The target was the archaeal DNA/RNA-binding protein Alba.

Target sequence: MSAEKAPAESMVFIGKKPVMNYVVACLTSFNSGAKKVVIKARGRAISRAVDTAELLRRSFARDIEIEKIEIGTEEITRSEEQQKSNVSTIEITLVKK

Starting minibinder sequence: SEWATVEDALRPTPAQRAFLHRLLARLDRFRTERDVERAVDREHAAARAAHGAAEFSDGYKNTIGSLLIYYARKELGPNFQ

This is the structural model for those sequences.
Amino acid sequence: MSAEKAPAESMVFIGKKPVMNYVVACLTSFNSGAKKVVIKARGRAISRAVDTAELLRRSFARDIEIEKIEIGTEEITRSEEQQKSNVSTIEITLVKK
Amino acid sequence: SEWATVEDALRPTPAQRAFLHRLLARLDRFRTERDVERAVDREHAAARAAHGAAEFSDGYKNTIGSLLIYYARKELGPNFQ
Repeated sequence: MSAEKAPAESMVFIGKKPVMNYVVACLTSFNSGAKKVVIKARGRAISRAVDTAELLRRSFARDIEIEKIEIGTEEITRSEEQQKSNVSTIEITLVKK
Repeated sequence: SEWATVEDALRPTPAQRAFLHRLLARLDRFRTERDVERAVDREHAAARAAHGAAEFSDGYKNTIGSLLIYYARKELGPNFQ
């Protein structure tokens, strides 16, 4: 039944909520059938993204591994500032063996 | 509290919240991962029979089991295996 199917790859965007909120999101995705979960974050949220991945790996599941970590830069235009700025980005890909 | 954050993240239905609270009431009495798994299996089977598979999926059961094991180990330390 299609209602029980999770996408093979899910994304979790890190915001300002506590780390455990994002850990729960990752767990829910994997336990619903996802093969990969990509944690995405920008700027100040990057530290929280790393915290999320490490808490999962160290405390929840030995069968979840970090497949790759990709860093980058994204140019954004802030409407309040009317100017362009660069923000750091991270994508952490987690896989279930 | 950290559990309140986890519960909010799960966005439980009323039936799911009751399910969670019944298992949490036992948290300090678990001694092994198998204890948690058996309690979750029993409670989940009853809840699934009463409320249906969509609300009490196998994925949900596994998520809750993992979270309970984490918090049991955290609370009980060396008394939890």

All structures and effects on binding described here were computed, and none was tested experimentally.

The Y70I variant was predicted to bind more weakly than the starting design. On the binder's fourth helix, Y70 had rested against target L55, S59 and F60. Isoleucine kept L55 and F60 and reached M20 but lost S59, while binder L67 left F60 and binder S66 settled against L27 and F60. A short, branched side chain probably covered this patch less well than an aromatic ring. The starting sequence remained the working design.

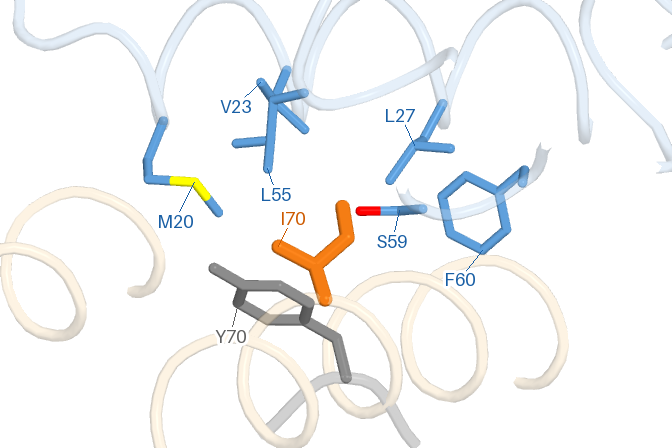
Y70I beside target M20, L55, S59 and F60, with the old side chain in gray, the new one in orange and target residues in blue. In every panel, a dashed line is a polar contact in that particular model; only those that persist from model to model count as bonds in the text.

Introducing A9L and L67Y together sharply decreased predicted affinity. A9, on the binder's first helix, had sat against target N21 and V24, and L67, on the fourth, against V24 and F60. The variant could not be placed reliably on the target. Both mutations added bulk around V24, so crowding was plausible, but this pair did not separate their effects.

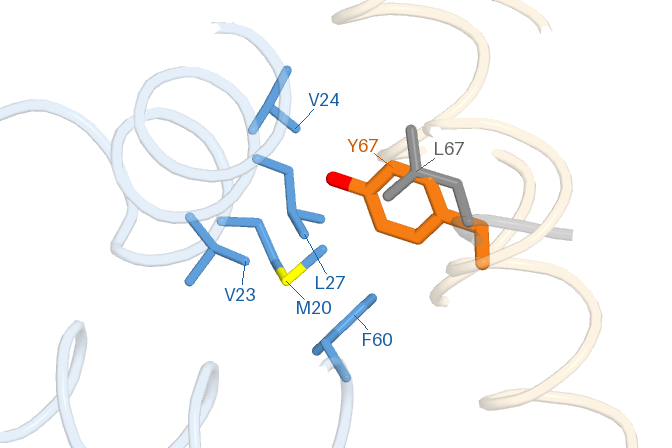
L67Y with target M20, V23, V24, L27 and F60.

The computed effect of S66G was unfavorable for binding. Serine and glycine alike only grazed target F60. Elsewhere, binder L67 gained target M20, but T5 lost P18 and Y70 lost S59. Glycine tends to loosen a helix, which may have unsettled the fourth helix and its fit.

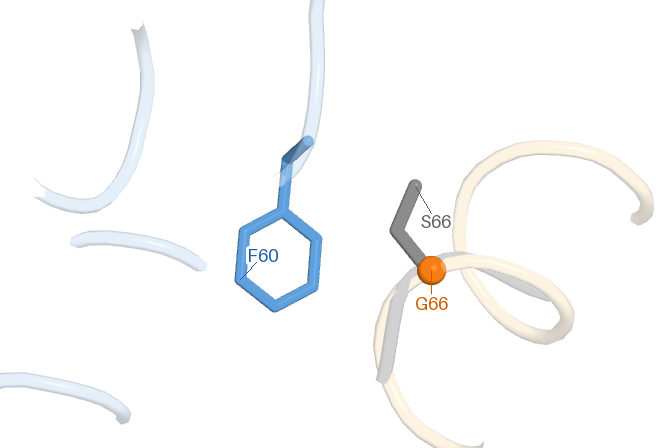
S66G near target F60, with the old binder laid onto the new pose.

The modeled outcome of E2K with T63S was a large loss of binding. E2, at the start of the first helix, had only brushed target M20, whereas T63 on the fourth had hydrogen-bonded to target N31. No dependable complex emerged. Serine retains a hydroxyl but lacks threonine's methyl group, and lysine reverses the charge at position 2; either change could have mattered.

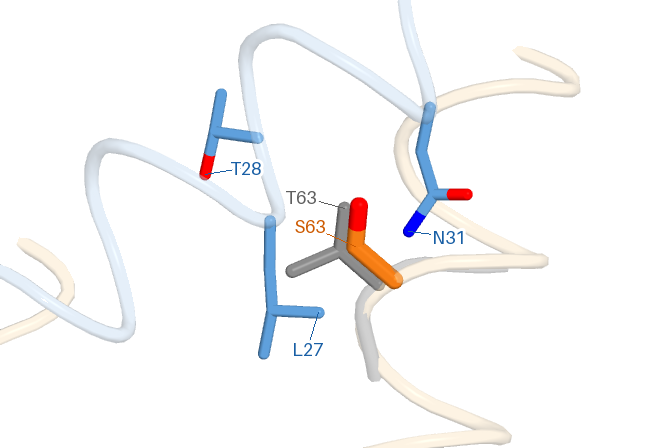
T63S near target L27, T28 and N31, with the variant laid onto the earlier design's pose.

G59T was expected to weaken binding. Binder G59, on the fourth helix, had made only glancing contact with target N31, and threonine packed against both N31 and S32. The added contact did not explain the loss, though a beta-branched residue may have suited this helical position poorly.

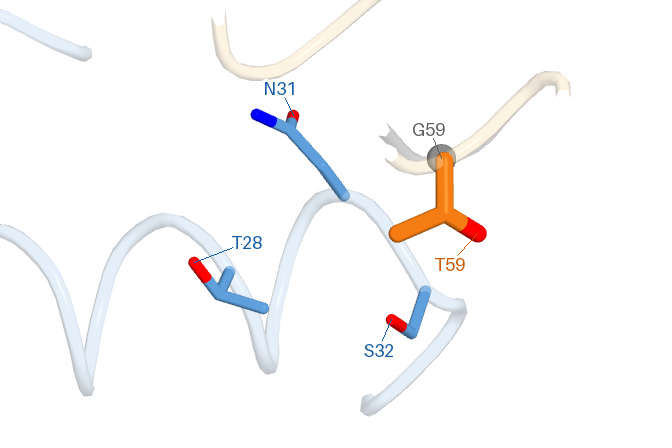
G59T with target T28, N31 and S32.

A variant carrying A9E and G59A was predicted to bind about as strongly as the working design. E9 kept alanine's packing on target N21 and V24, and added a salt bridge to K17 and a hydrogen bond to N21. A59 rested on target N31. Binder T5 traded its contact with P18 for a hydrogen bond to N21, and S66 met F60. The cost of taking polar groups out of water may have offset the new bonds. Neither mutation was kept.

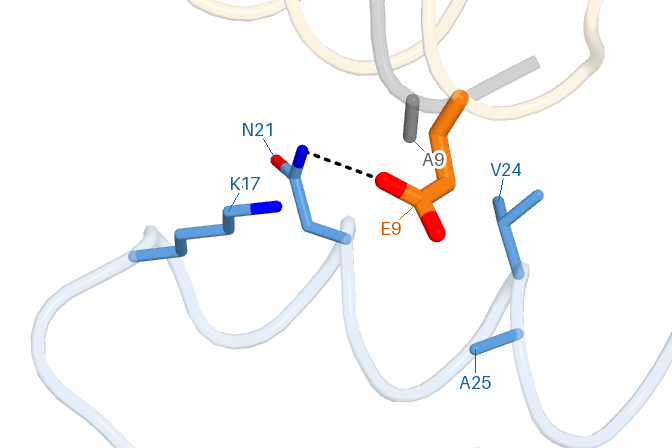
A9E with target K17, N21, V24 and A25.

Combining E2K with Y70R greatly lowered predicted affinity. The model found no convincing arrangement for the complex. Arginine replaced the ring that had covered target L55, S59 and F60, and its charge would be expected to suit that largely nonpolar patch badly. However, E2K, near target M20, had now appeared in both this variant and the T63S one, so it could have contributed to each loss.

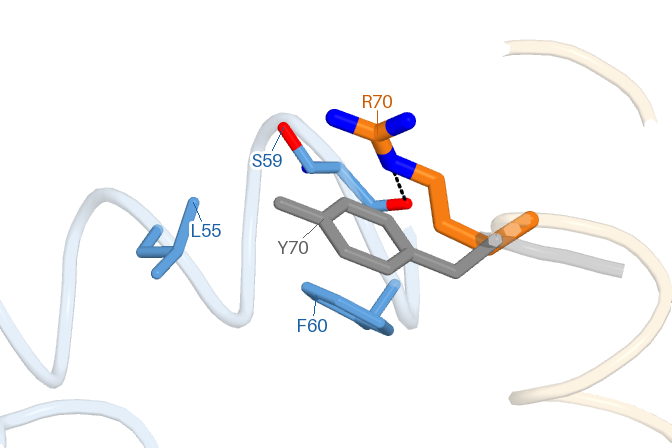
Y70R with target L55, S59 and F60.

The predicted effect of L67H with Y71R was strongly unfavorable for binding. On the fourth helix, L67 had lain against target V24 and F60, and Y71 against M20. The variant's position on the target was too uncertain to assign contacts. Presenting a polar and a charged side chain to these hydrophobic residues was a likely cause, though their shares were unknown.

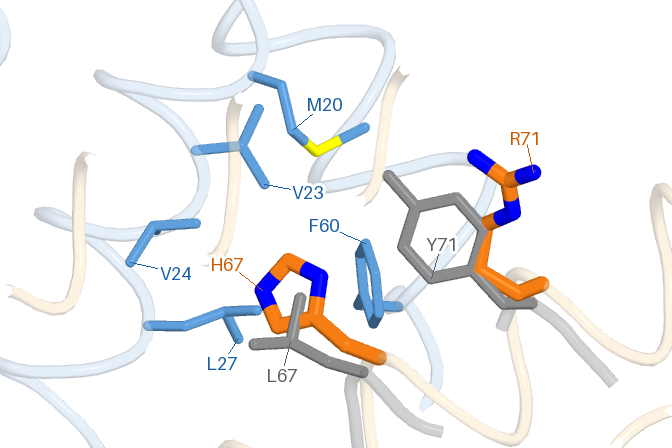
L67H and Y71R with target M20, V23, V24, L27 and F60.

For V6N with L67V, the computed outcome was a loss of binding. Binder V6 had packed on target M20 and V24, but asparagine instead lay against F13 and hydrogen-bonded to its backbone. V67 scarcely reached V24 and F60, which leucine had covered. The binder shifted: W3 met target F13 and I14, and L10 met Y22, while T5 left P18 and A9 left N21 and V24. Removing nonpolar surface from both helices probably weakened their hold around V24.

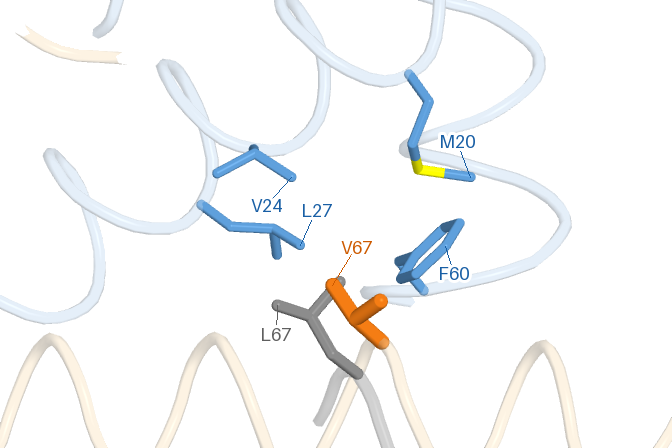
L67V with target M20, V24, L27 and F60.

T5L was expected to reduce binding. On the first helix, T5 had fitted against target P18, whereas leucine only skimmed P18 and N21. Binder S66 gained contact with F60. Leucine was more hydrophobic, but its shape apparently fitted this spot less closely.

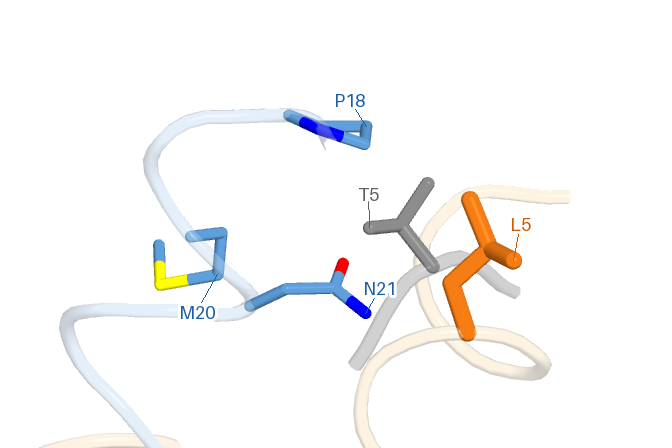
T5L with target P18, M20 and N21.

The variant with R11Q and G59R was predicted to bind more weakly than the working design. Binder R11, in the loop after the first helix, had lain near the similarly charged target K17; glutamine made no lasting contact. R59 packed on target N31 and hydrogen-bonded to it, including its backbone, but came close to target K96. One possible repulsion was thus exchanged for another. Binder E2, T5 and S66 gained contacts with P18, N21 and F60 respectively, while A9 lost N21 and Y70 lost S59. Neither mutation could be blamed alone.

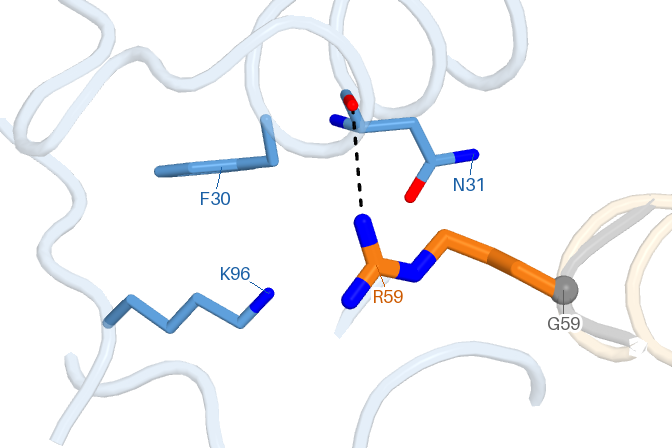
G59R with target F30, N31 and K96, with the old binder laid onto the new pose.

Introducing L24R and D41E into the binder increased its predicted affinity. These positions, on the second and third helices, had no persistent contact with the target before or after, so the interface did not explain the gain. An effect on the binder's own fold was possible. This variant became the working design.

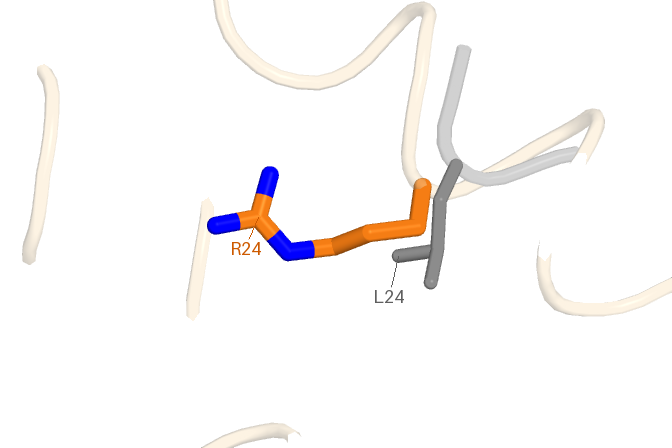
L24R on the binder, with no target residue close enough to be drawn.

On the new working design, the computed effect of A9L alone was strongly unfavorable for binding. Alanine had nestled against target N21 and V24, and with leucine no reliable complex was obtained. This mutation could therefore have been enough to cause the earlier loss with L67Y. Since glutamate had been tolerated here alongside G59A, the difficulty was probably leucine's branched bulk more than side-chain length.

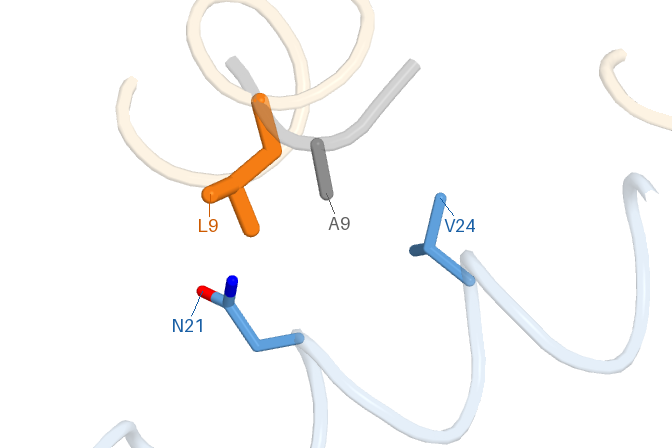
A9L with target N21 and V24.

The modeled outcome of S66D was an improvement in binding. Serine had hardly reached target F60, whereas aspartate hydrogen-bonded to target N31, joining binder T63 there. Binder N62 also packed on N31 and Y70 reached M20, although R11 again lay near the positive charge of K17. A carboxylate is a good acceptor for an asparagine amide, and it probably helped secure this polar edge of the site. S66D joined the working design.

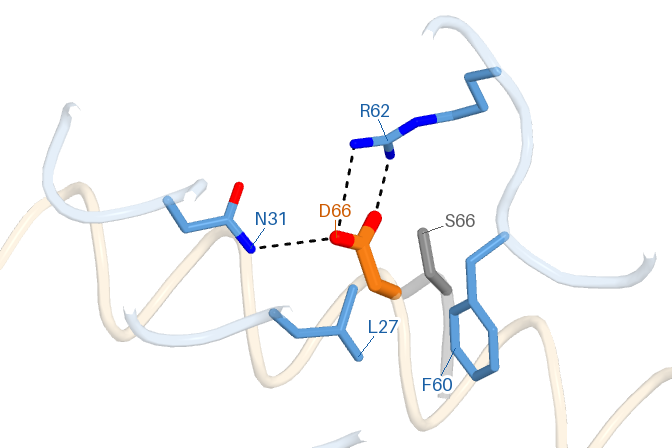
S66D with target L27, N31, F60 and R62.

T5V with Y71L was expected to improve binding. V5 kept threonine's contact with target P18 and added M20. L71 gave up tyrosine's packing on M20 and had no consistent target contact, and binder V6 also left M20. Valine has nearly the shape of threonine with a methyl in place of the hydroxyl, so it may have offered a nonpolar fit that leucine had not. The mutations were not tried separately, and both were carried forward.

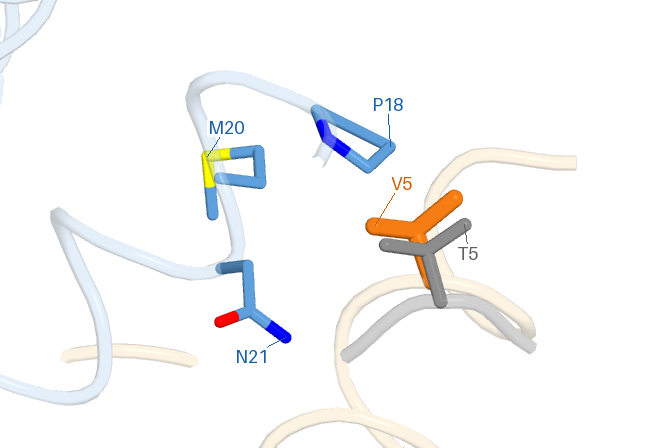
T5V with target P18, M20 and N21.

The variant combining A9L and D28P was predicted to bind far more weakly than the working design. L9 retained target N21 and V24 and reached M20, but binder E2 lost M20, V5 lost P18 and L10 lost V24. Leucine seemed to prop the first helix away from the surface. Position 28 made no regular target contact with either residue, though proline could have disturbed the second helix.

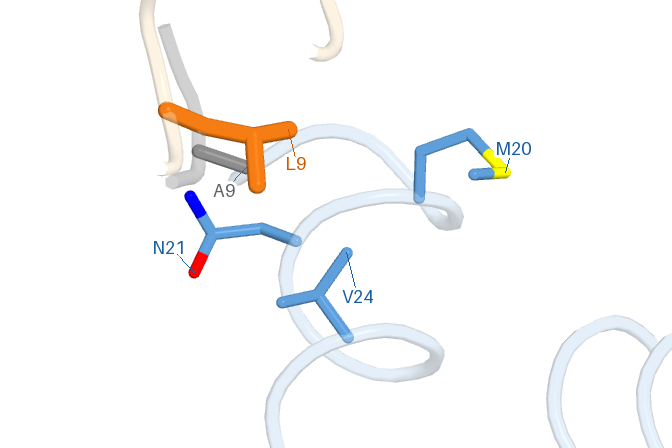
A9L with target M20, N21 and V24.

Introducing T63V decreased predicted affinity. Valine packed on target L27 and N31 but could not make threonine's hydrogen bond to N31. Binder D66 lost its hydrogen bond to N31 as well, and N62 lost its contact there, while V5 gained N21. The hydroxyl at position 63 appeared to support the whole polar cluster. The same threonine-to-valine exchange had been part of a favorable pair at position 5, where the partners were nonpolar.

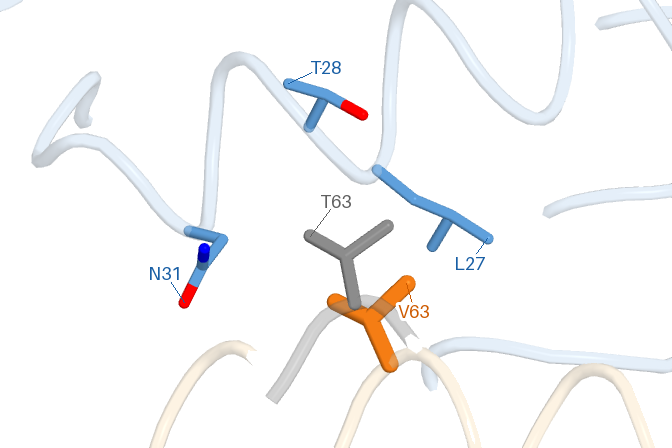
T63V with target L27, T28 and N31.

The predicted effect of A9L by itself, now on the working design containing D66, V5 and L71, was strongly unfavorable for binding. Leucine again added target M20 to N21 and V24, while binder E2, V5 and L10 lost M20, P18 and V24 respectively. This matched the variant with D28P, so proline was not needed for that disruption. Leucine seemed to gain its own contact at its neighbors' expense.

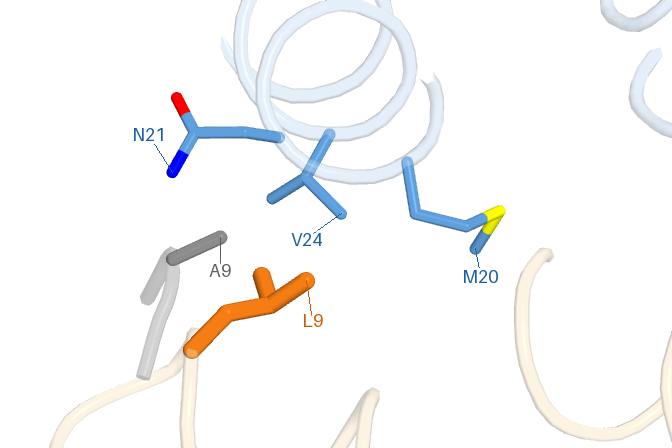
A9L alongside target M20, N21 and V24.

The best design overall carried T5V, L24R, D41E, S66D and Y71L. It was predicted to bind far better than the starting design, and its interface was modeled with confidence.

Final sequence: SEWAVVEDALRPTPAQRAFLHRLRARLDRFRTERDVERAVEREHAAARAAHGAAEFSDGYKNTIGDLLIYLARKELGPNFQ

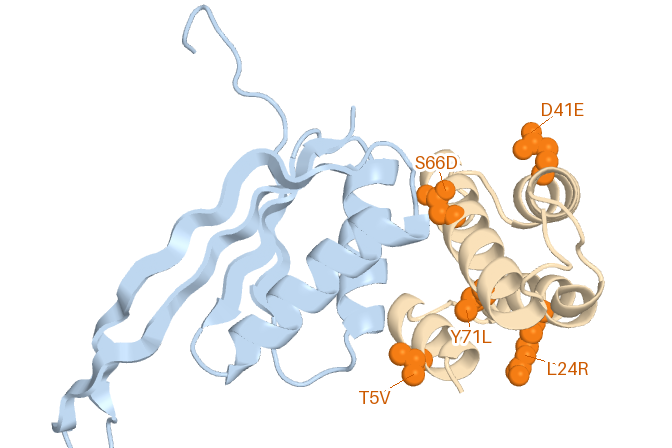
The whole final complex, with the target in pale blue, the binder in pale orange and side chains that differ from the start as orange spheres.

The predictions favored a binder that covered Alba's hydrophobic patch with its first and fourth helices and met N31 with polar groups. On the first helix, this meant compact side chains: valine at position 5 against target P18 and M20, and alanine at 9 against N21 and V24, leaving L10 able to reach V24 and E2 to reach M20. On the fourth, it meant leucine at 67 against target V24, L27 and F60, and a broad aromatic ring at 70 across M20, L55, S59 and F60. Target N31 was best served by hydrogen bonds from binder T63 and D66, with N62 packed alongside. A target contact from position 71 was dispensable in the presence of V5.

The models most consistently disfavored leucine at binder position 9. Leucine at 5, threonine at 59, valine at 63, glycine at 66 and isoleucine at 70 were also each predicted to weaken binding. Polar or charged replacements at 6, 67, 70 and 71, and lysine at 2, appeared only in unfavorable pairs, so the case against each was less certain. Added contacts were a poor guide when they displaced neighboring ones, and the predicted gain from L24R with D41E suggested that positions away from the interface also deserved attention.